# Reading an edge strand: a minibinder against a putative methyltransferase

One phenylalanine on this target is touched by three side chains of the starting binder at once: two from a helix and one from a strand. The target is a putative methyltransferase from Clostridium neonatale, and the sequence shown may be only one domain of it. The binder is a minibinder of 87 residues. Every pose and every binding outcome here is computed from modelled complexes of the two proteins; none is measured.

Target sequence: MYFDEEAAKWDTERRIKRAKILSDVISEKIDYTKGLTALEIGCGTGLISCNLIEKFNKIYCMDISKEMQQILLNKIKKFNISNIEVSEKDLIYSGRFYEKFDVVYSSMFFHHIDDIEYELKKIYKLLKTNGVVIIIDLDKDDGRFHAEEKRLSWT

Starting binder sequence: MSEDSLRGKIKIFIMTKDGIHSIQVGVELDDDDDGKLTIKSLTIYFEDKDGNIKELLRLESDDDDEEEEKKMRETMLEAIKYYLNRR

Predicted starting complex, target first:
Amino acid sequence: MYFDEEAAKWDTERRIKRAKILSDVISEKIDYTKGLTALEIGCGTGLISCNLIEKFNKIYCMDISKEMQQILLNKIKKFNISNIEVSEKDLIYSGRFYEKFDVVYSSMFFHHIDDIEYELKKIYKLLKTNGVVIIIDLDKDDGRFHAEEKRLSWT
Amino acid sequence: MSEDSLRGKIKIFIMTKDGIHSIQVGVELDDDDDGKLTIKSLTIYFEDKDGNIKELLRLESDDDDEEEEKKMRETMLEAIKYYLNRR
């Protein structure tokens, strides 16, 4: 099994800037209470959750790609991050994590989903009472939106 | 509000070149209906690039009105499709 070349491209300047924007929105849209536990679904290399380590007591990060998981594990070690845990999809949905999370967030949710309601139902079971699911999605990552944004930033 | 009801919120933010489309959904999971999500409220906002926020739509149901819930569910799905397909 190859680690694919796309994992090597994930931490581009464009994606780092995008992750900052997305993490800021997530931070604004939650009600802070002490001791929040979060889950990121489809975390990739962890750019969003790494921006949020001060906001949550614990963040669980899930991605089906082993290469993404390893990149995030390396970041956790390199930056001495104490409150991010990388978890497998099968473990998260095993029932062990039912009603565990105050916040579930995802930025890549709709890219691979045929049945939005079914997937939201699965996530909803993971929430504590009064928990929130935050789904943030962008235009296709073909560069047009962010390329225009970069040009405007340089004028 | 029933003690046996599971209630929560789903907040969907779709960022486009025109701004941020926000879809906020109040939901309940019905244990008796094989885990079907029931939508209790739907609010849609638009935030432009300057940070101005407009409320575009607000729907709520006090009861489990199946027709009103269906309207909210369909409206939510159409809003998601519309915003994701604007490129």

That phenylalanine is the target's Phe110, met by the binder's Ile12, Ile80 and Leu84. Beside it, the binder's first strand pairs backbone to backbone with the target strand running from Gly131 to Asp139. The binder's helix lies over target residues such as Ile116 and Glu117. Each mutant below is made from the running best, which at first is the starting design.

## The pairing strand

What happens with p.Lys11Ile? Binder Lys11 sits mid-strand, its side chain against the target's Val132 and its backbone bonded to Val133 and Ile135.

Prediction: this mutation is predicted to diminish binding, so the starting design remains the running best. The model no longer settles on a placement, leaving no new contacts to read. A likely reason is the loss of lysine's long, charged side chain, which isoleucine cannot replace.

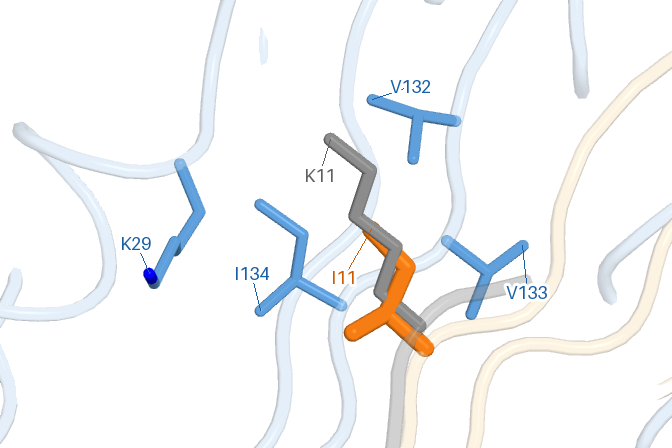
Close-up of p.Lys11Ile with target residues Lys29, Val132, Val133 and Ile134; the old side chain is gray, the new one orange and the target's residues blue. The close-ups each come from a single predicted structure, whose polar contacts are dashed; the text counts only contacts that most of the models share.

What if p.Ile12Gln, p.Leu29Arg, p.Arg73Lys and p.Tyr83Asp come together? In the binder, Ile12 covers Phe110, and Leu29, on strand 2, rests on Lys121, Tyr124 and Lys125. On the helix, Arg73 forms a salt bridge with Glu117, while Tyr83 only grazes Asp139.

Prediction: binding is predicted to diminish greatly, and the running best stands. No reliable pose emerges. Putting polar glutamine where isoleucine met Phe110 may contribute, but the four mutations cannot be separated.

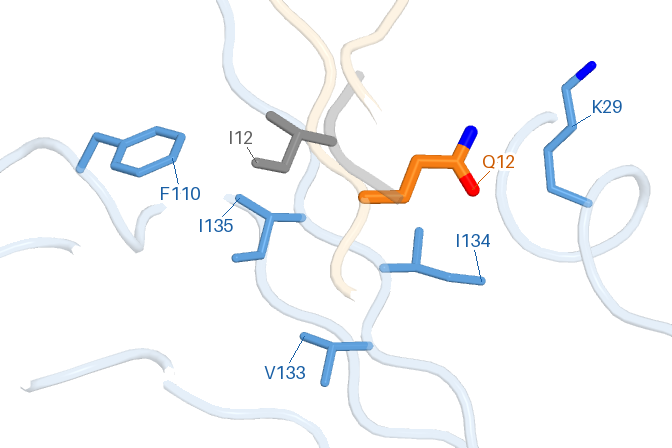
Close-up of p.Ile12Gln with target residues Lys29, Phe110, Val133, Ile134 and Ile135.

How does the mutant with p.Phe13Ile, p.Asp34Leu, p.Arg73Tyr and p.Arg87Trp fare? Binder Phe13 lies on Lys29, Ile134 and Ile136, and its backbone pairs with Ile135 and Asp137. Asp34, in a loop, bonds to Lys121 through its backbone. Arg73 holds its salt bridge with Glu117, and Arg87 sits near the like-charged Lys140.

Prediction: the combination is predicted to diminish binding, and it is not carried forward. The modelled pose is too uncertain to interpret. Tyrosine at position 73 cannot form the salt bridge with Glu117, which may be part of the cost, though no single mutation can be blamed.

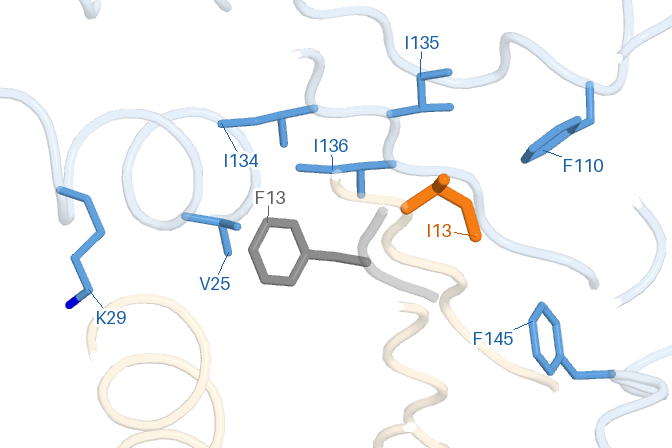
Close-up of p.Phe13Ile with target residues Val25, Lys29, Phe110, Ile134, Ile135, Ile136 and Phe145.

And p.Phe13Asp alone, at the same place against Lys29, Ile134 and Ile136?

Prediction: this mutant, too, is predicted to diminish binding, and the starting design is kept. Again the model finds no dependable arrangement. Aspartate could in principle attract Lys29, but it also sets a small, charged group beside two isoleucines, which is probably unfavorable.

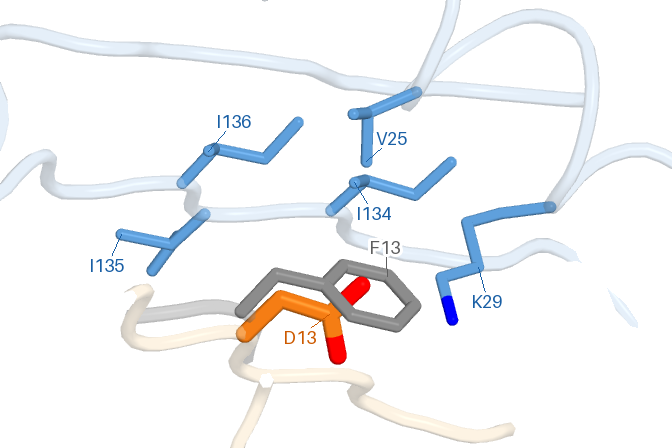
Close-up of p.Phe13Asp with target residues Val25, Lys29, Ile134, Ile135 and Ile136.

## Toward the far end of the strand

Now consider p.Arg7Lys, p.Ile14Tyr, p.Met15Leu and p.Gln24Ile. Binder Arg7 pairs with Asn130 and also bonds to Tyr124, both through its backbone. Ile14 hardly meets Asp137. Met15 covers Ile21, Ile136 and Leu138 while its backbone pairs with Asp137 and Asp139. Gln24, on strand 2, has no lasting contact.

Prediction: the mutant is predicted to boost binding greatly and becomes the running best, with all four mutations carried forward. Tyr14 now lies along Asp137, Leu138 and Asp139 and hydrogen-bonds to Asp139. Leu15 keeps its backbone pairing and reaches Val25, Ile136 and Leu138. Lys7 makes only light contact, and Ile24 none that lasts. Elsewhere, Arg86 gains a salt bridge with Asp139. Tyrosine's added ring and hydroxyl plausibly help, but the gain belongs to the set.

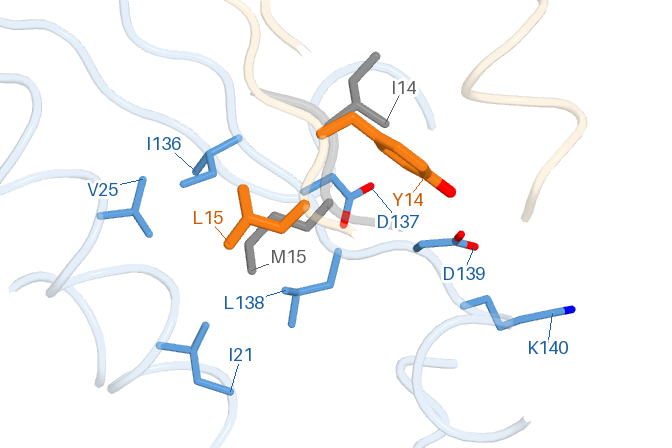
Close-up of p.Met15Leu and p.Ile14Tyr with target residues Ile21, Val25, Ile136, Asp137, Leu138, Asp139 and Lys140.

What do p.Phe13Ile, p.Lys17Glu and p.Gly26Glu do in this new background? Phe13 still covers Lys29, Ile134 and Ile136. Lys17, in the loop after the strand, rests on Asp142, and Gly26 touches nothing steadily.

Prediction: binding is predicted to receive a boost, and all three mutations join the running best. Ile13 meets Val25, Lys29 and Ile136 and keeps its backbone pairing; Glu17 only brushes Ile21 and Leu138, and Glu26 stays free. The binder shifts, bringing Ile44, Thr75 and Ala79 onto the target's Trp154, while Tyr14 loses its hydrogen bond to Asp139. The new contacts with that large aromatic residue may explain the gain, though the share of each mutation is unknown.

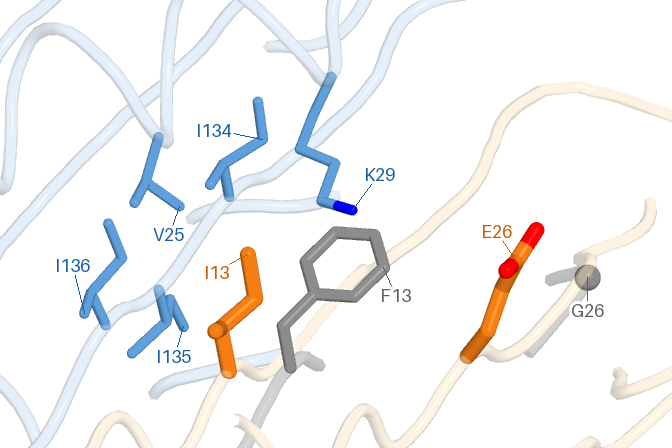
Close-up of p.Phe13Ile and p.Gly26Glu with target residues Val25, Lys29, Ile134, Ile135 and Ile136.

## Strand, loop and helix together

Take p.Lys7Met, p.Lys54Ala, p.Leu56Asn and p.Leu77Arg. Lys7 now has a salt bridge with Glu99, contact with Tyr124 and backbone pairing with Asn130. Lys54 lightly meets His146, Leu56 lies on Glu149, and the helix's Leu77 covers Ile116 and Glu117.

Prediction: a large loss is expected, as the mutant is predicted to diminish binding greatly; the running best is unchanged. The binder adopts a different pose in which Met7, Ala54 and Asn56 have no steady partners and Arg77 rests on Glu28. Methionine cannot keep the salt bridge of Lys7, one possible cause among several.

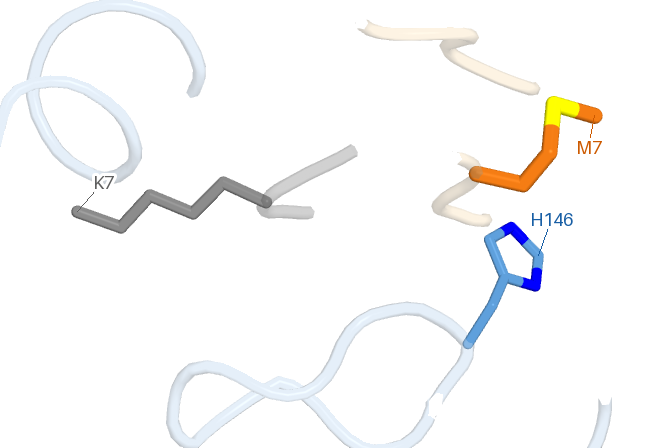
Close-up of p.Lys7Met with target residue His146.

Would p.Ile13Phe, p.Tyr14Pro and p.Leu59Met change the picture? Ile13 sits against Val25, Lys29 and Ile136, its backbone paired with Ile135 and Asp137. Tyr14 lies on Asp137, and Leu59 has no steady contact.

Prediction: together they are predicted to diminish binding greatly, and none is kept. The model offers no trustworthy pose. Proline has no backbone NH and generally suits strands poorly, so p.Tyr14Pro is a reasonable suspect, not a proven one.

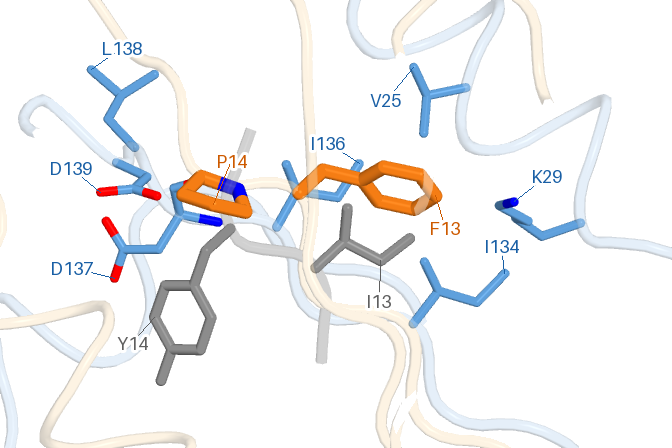
Close-up of p.Ile13Phe and p.Tyr14Pro with target residues Val25, Lys29, Ile134, Ile136, Asp137, Leu138 and Asp139.

What follows from p.Leu37Phe, p.Leu57Phe, p.Lys81Arg and p.Arg86Tyr? Loop residue Leu37 covers Lys121 and Tyr124, Leu57 meets Trp154, and Lys81 lies on Ile116. Arg86 has no steady contact in this pose.

Prediction: this mutant is predicted to diminish binding greatly, so the running best holds. The pose moves, and none of the four new side chains finds a lasting partner; Lys7 also loses Glu99 and Tyr124. The bulkier phenylalanines may not fit where the leucines did, but the mutations are not tested apart.

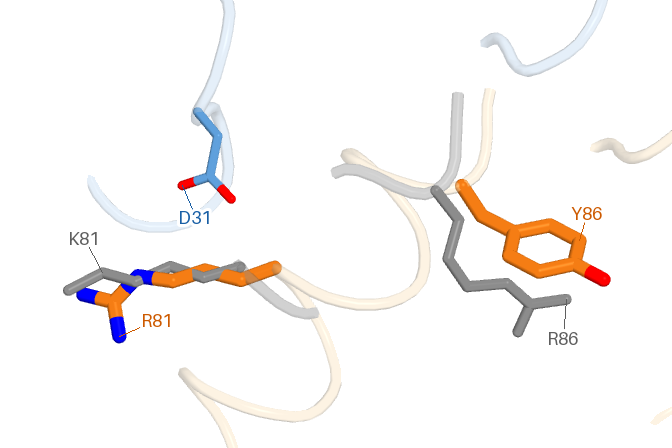
Close-up of p.Arg86Tyr and p.Lys81Arg with target residue Asp31.

## The helix and its neighbors

What does p.Leu84Lys do by itself? Leu84, near the end of the helix, rests on Phe110.

Prediction: this single mutation is predicted to boost binding, and it enters the running best. Lys84 still lies on Phe110, and its side chain adds a hydrogen bond to the backbone of Ile113. Nearby, Leu15 meets Leu138 and Tyr83 meets Asp139. Lysine probably succeeds because its chain can cover the ring while its charged end finds a polar partner.

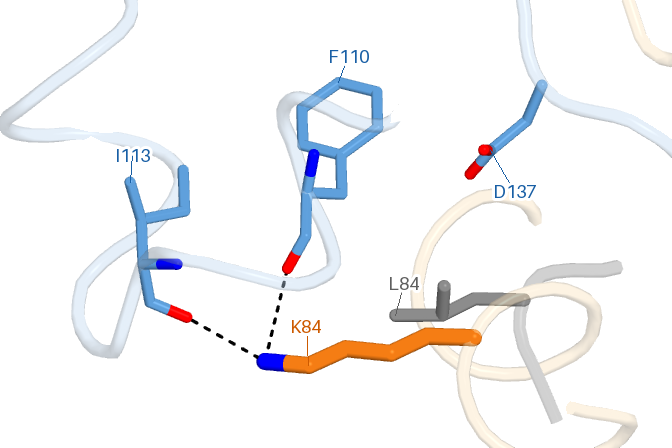
Close-up of p.Leu84Lys with target residues Phe110, Ile113 and Asp137.

What about p.Glu47Val, also alone? Glu47, on strand 3, forms a salt bridge with the target's Lys29.

Prediction: the change is predicted to diminish binding greatly, and Glu47 stays. Val47 has no steady contact, and Lys54 loses its own salt bridge with Glu148. The likely reason is simple: valine has no charge to offer Lys29.

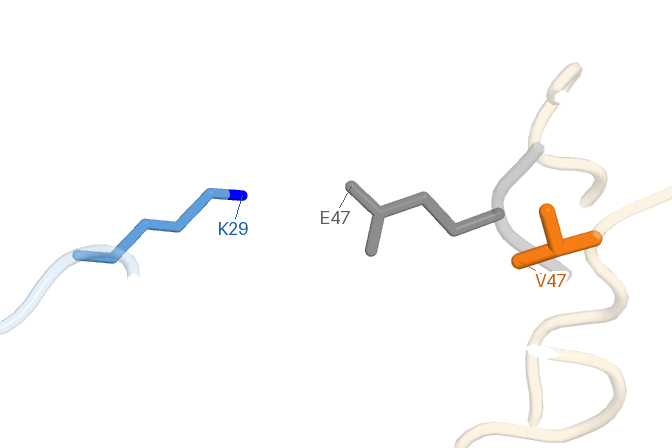
Close-up of p.Glu47Val with target residue Lys29.

Next, p.Ile23Val, p.Asp33Lys, p.Met76Ile and p.Arg87Glu. Ile23 and Asp33 lack steady contacts. Met76 covers Leu120. Arg87 lies on Met108, and its side chain hydrogen-bonds to the backbone of Leu138.

Prediction: binding is predicted to diminish greatly, with the running best retained. Val23 gains Phe145, but Lys33, Ile76 and Glu87 hold nothing steadily. As the pose shifts, Leu77 leaves Ile116. Glutamate is shorter than arginine and oppositely charged, which may cost the contacts at position 87; the total loss cannot be assigned.

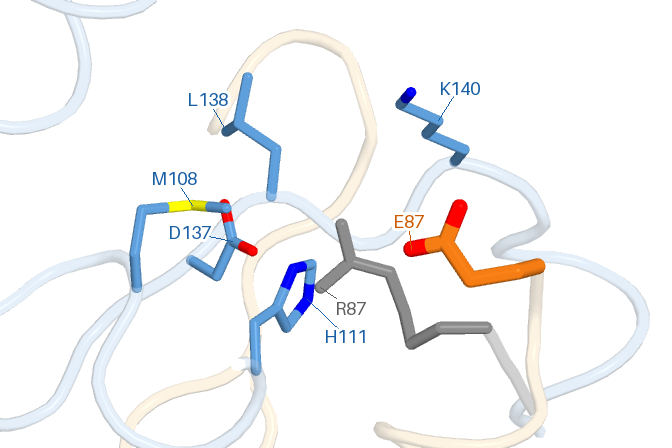
Close-up of p.Arg87Glu with target residues Met108, His111, Asp137, Leu138 and Lys140.

## The center of the strand again

How does p.Lys11Ile behave beside p.Ile12Leu and p.Thr38Ser? Lys11 still covers Val132 and pairs with Val133 and Ile135, Ile12 covers Phe110, and Thr38 has no steady contact.

Prediction: the trio is predicted to diminish binding greatly and is set aside. No firm pose results. Loss of the lysine's charged chain may matter again, since p.Lys11Ile alone was unfavorable in the starting design, but here it has company.

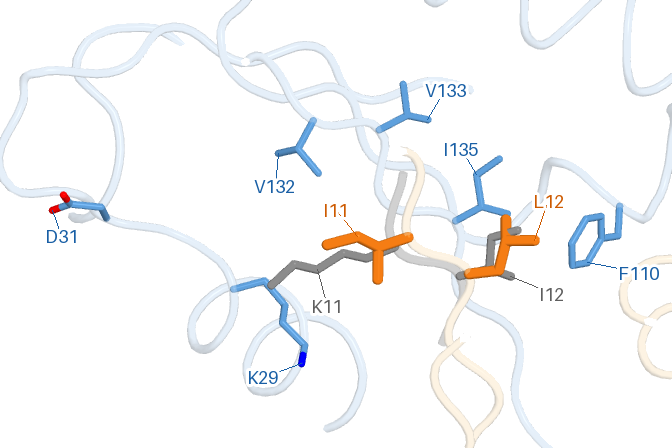
Close-up of p.Lys11Ile and p.Ile12Leu with target residues Lys29, Asp31, Phe110, Val132, Val133 and Ile135.

And with p.Thr38Ser and p.Ile39Lys instead, leaving Ile12 alone? Neither Thr38 nor Ile39 has a steady target contact, while Lys11 keeps those just described.

Prediction: this mutant is likewise predicted to diminish binding greatly, and the running best remains. The placement is again unresolved, so contacts cannot explain the result. The shared p.Lys11Ile is the natural suspect.

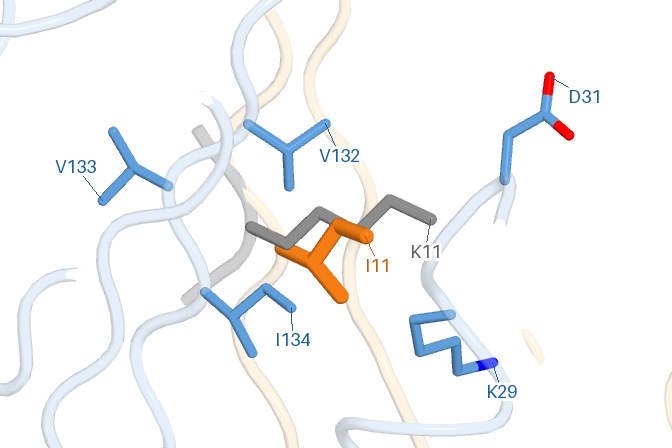
Close-up of p.Lys11Ile with target residues Lys29, Asp31, Val132, Val133 and Ile134.

Does asparagine behave differently, in p.Lys11Asn with p.Leu56Val, p.Lys81Arg and p.Tyr83Phe? Lys11 covers Val132, Leu56 skims Ala147 and Arg151, and Lys81 lies on Ile116. Tyr83 meets Asp139 and Lys150, with a hydrogen bond to Lys150.

Prediction: the mutant is predicted to diminish binding greatly, and nothing is carried forward. Asn11 keeps the backbone pairing but not the contact with Val132. Val56 and Arg81 have no steady contacts, and Phe83 barely reaches Asp139. The pose shifts, and Ile44 leaves Trp154. Phenylalanine lacks the hydroxyl that tyrosine can use for hydrogen bonding, one plausible part of a shared loss.

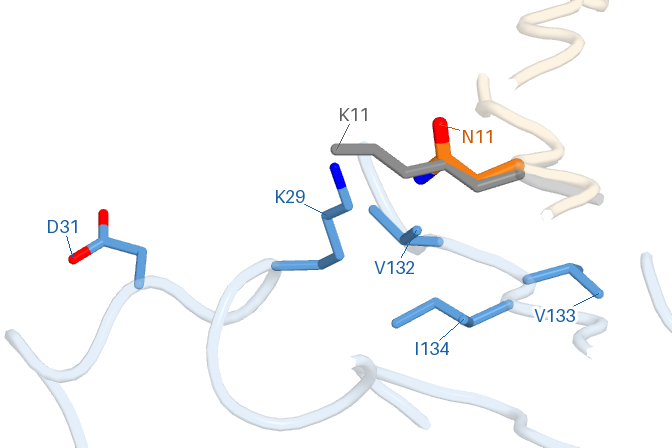
Close-up of p.Lys11Asn with target residues Lys29, Asp31, Val132, Val133 and Ile134.

The overall best is therefore the mutant that added p.Leu84Lys, predicted to bind far better than the starting design. It carries Lys7, Ile13, Tyr14, Leu15, Glu17, Ile24, Glu26 and Lys84.

Final binder sequence: MSEDSLKGKIKIIYLTEDGIHSIIVEVELDDDDDGKLTIKSLTIYFEDKDGNIKELLRLESDDDDEEEEKKMRETMLEAIKYYKNRR

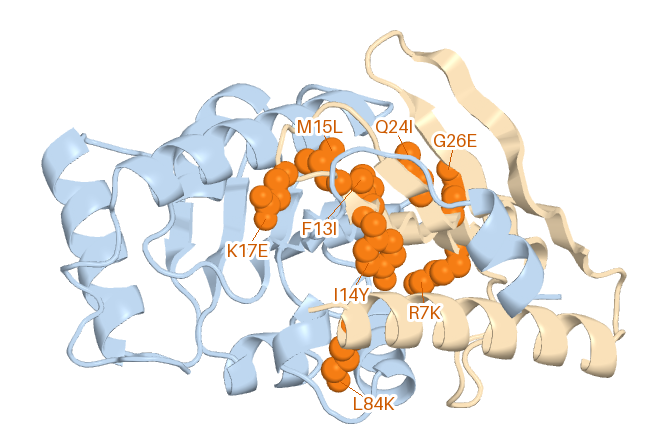
The whole final complex, with the target pale blue, the binder pale orange and the side chains that differ from the start shown as orange spheres.

## What this target wants from a binder

The predictions favor a binder strand that pairs with the target's from Asn130 to Asp139. Position 11 favors lysine: isoleucine alone is unfavorable, and asparagine appears only in a losing group. Position 13 favors a hydrophobic residue over aspartate; isoleucine serves in the final design, but its advantage over phenylalanine is not isolated. Tyrosine at 14 and leucine at 15 arrive in a strongly favorable group, so their separate worth stays open.

Around the strand, charge needs a partner. Glutamate at 47, facing Lys29, has the clearest support, because its loss alone is costly. Lysine at 84 is also supported on its own, covering Phe110 and reaching the backbone of Ile113. Arg73 opposite Glu117, and Arg87 beside Met108 and Leu138, look worth keeping, though they were changed only in groups.

Hydrophobic side chains suit Phe110, Ile116, Leu120 and Trp154, met in the final design by Ile12, Leu77, Met76 and Ile44 among others. The predictions advise against removing the charge at 47 or replacing Lys11 with isoleucine. More tentatively, they caution against proline in the pairing strand and against changing several contact residues at once.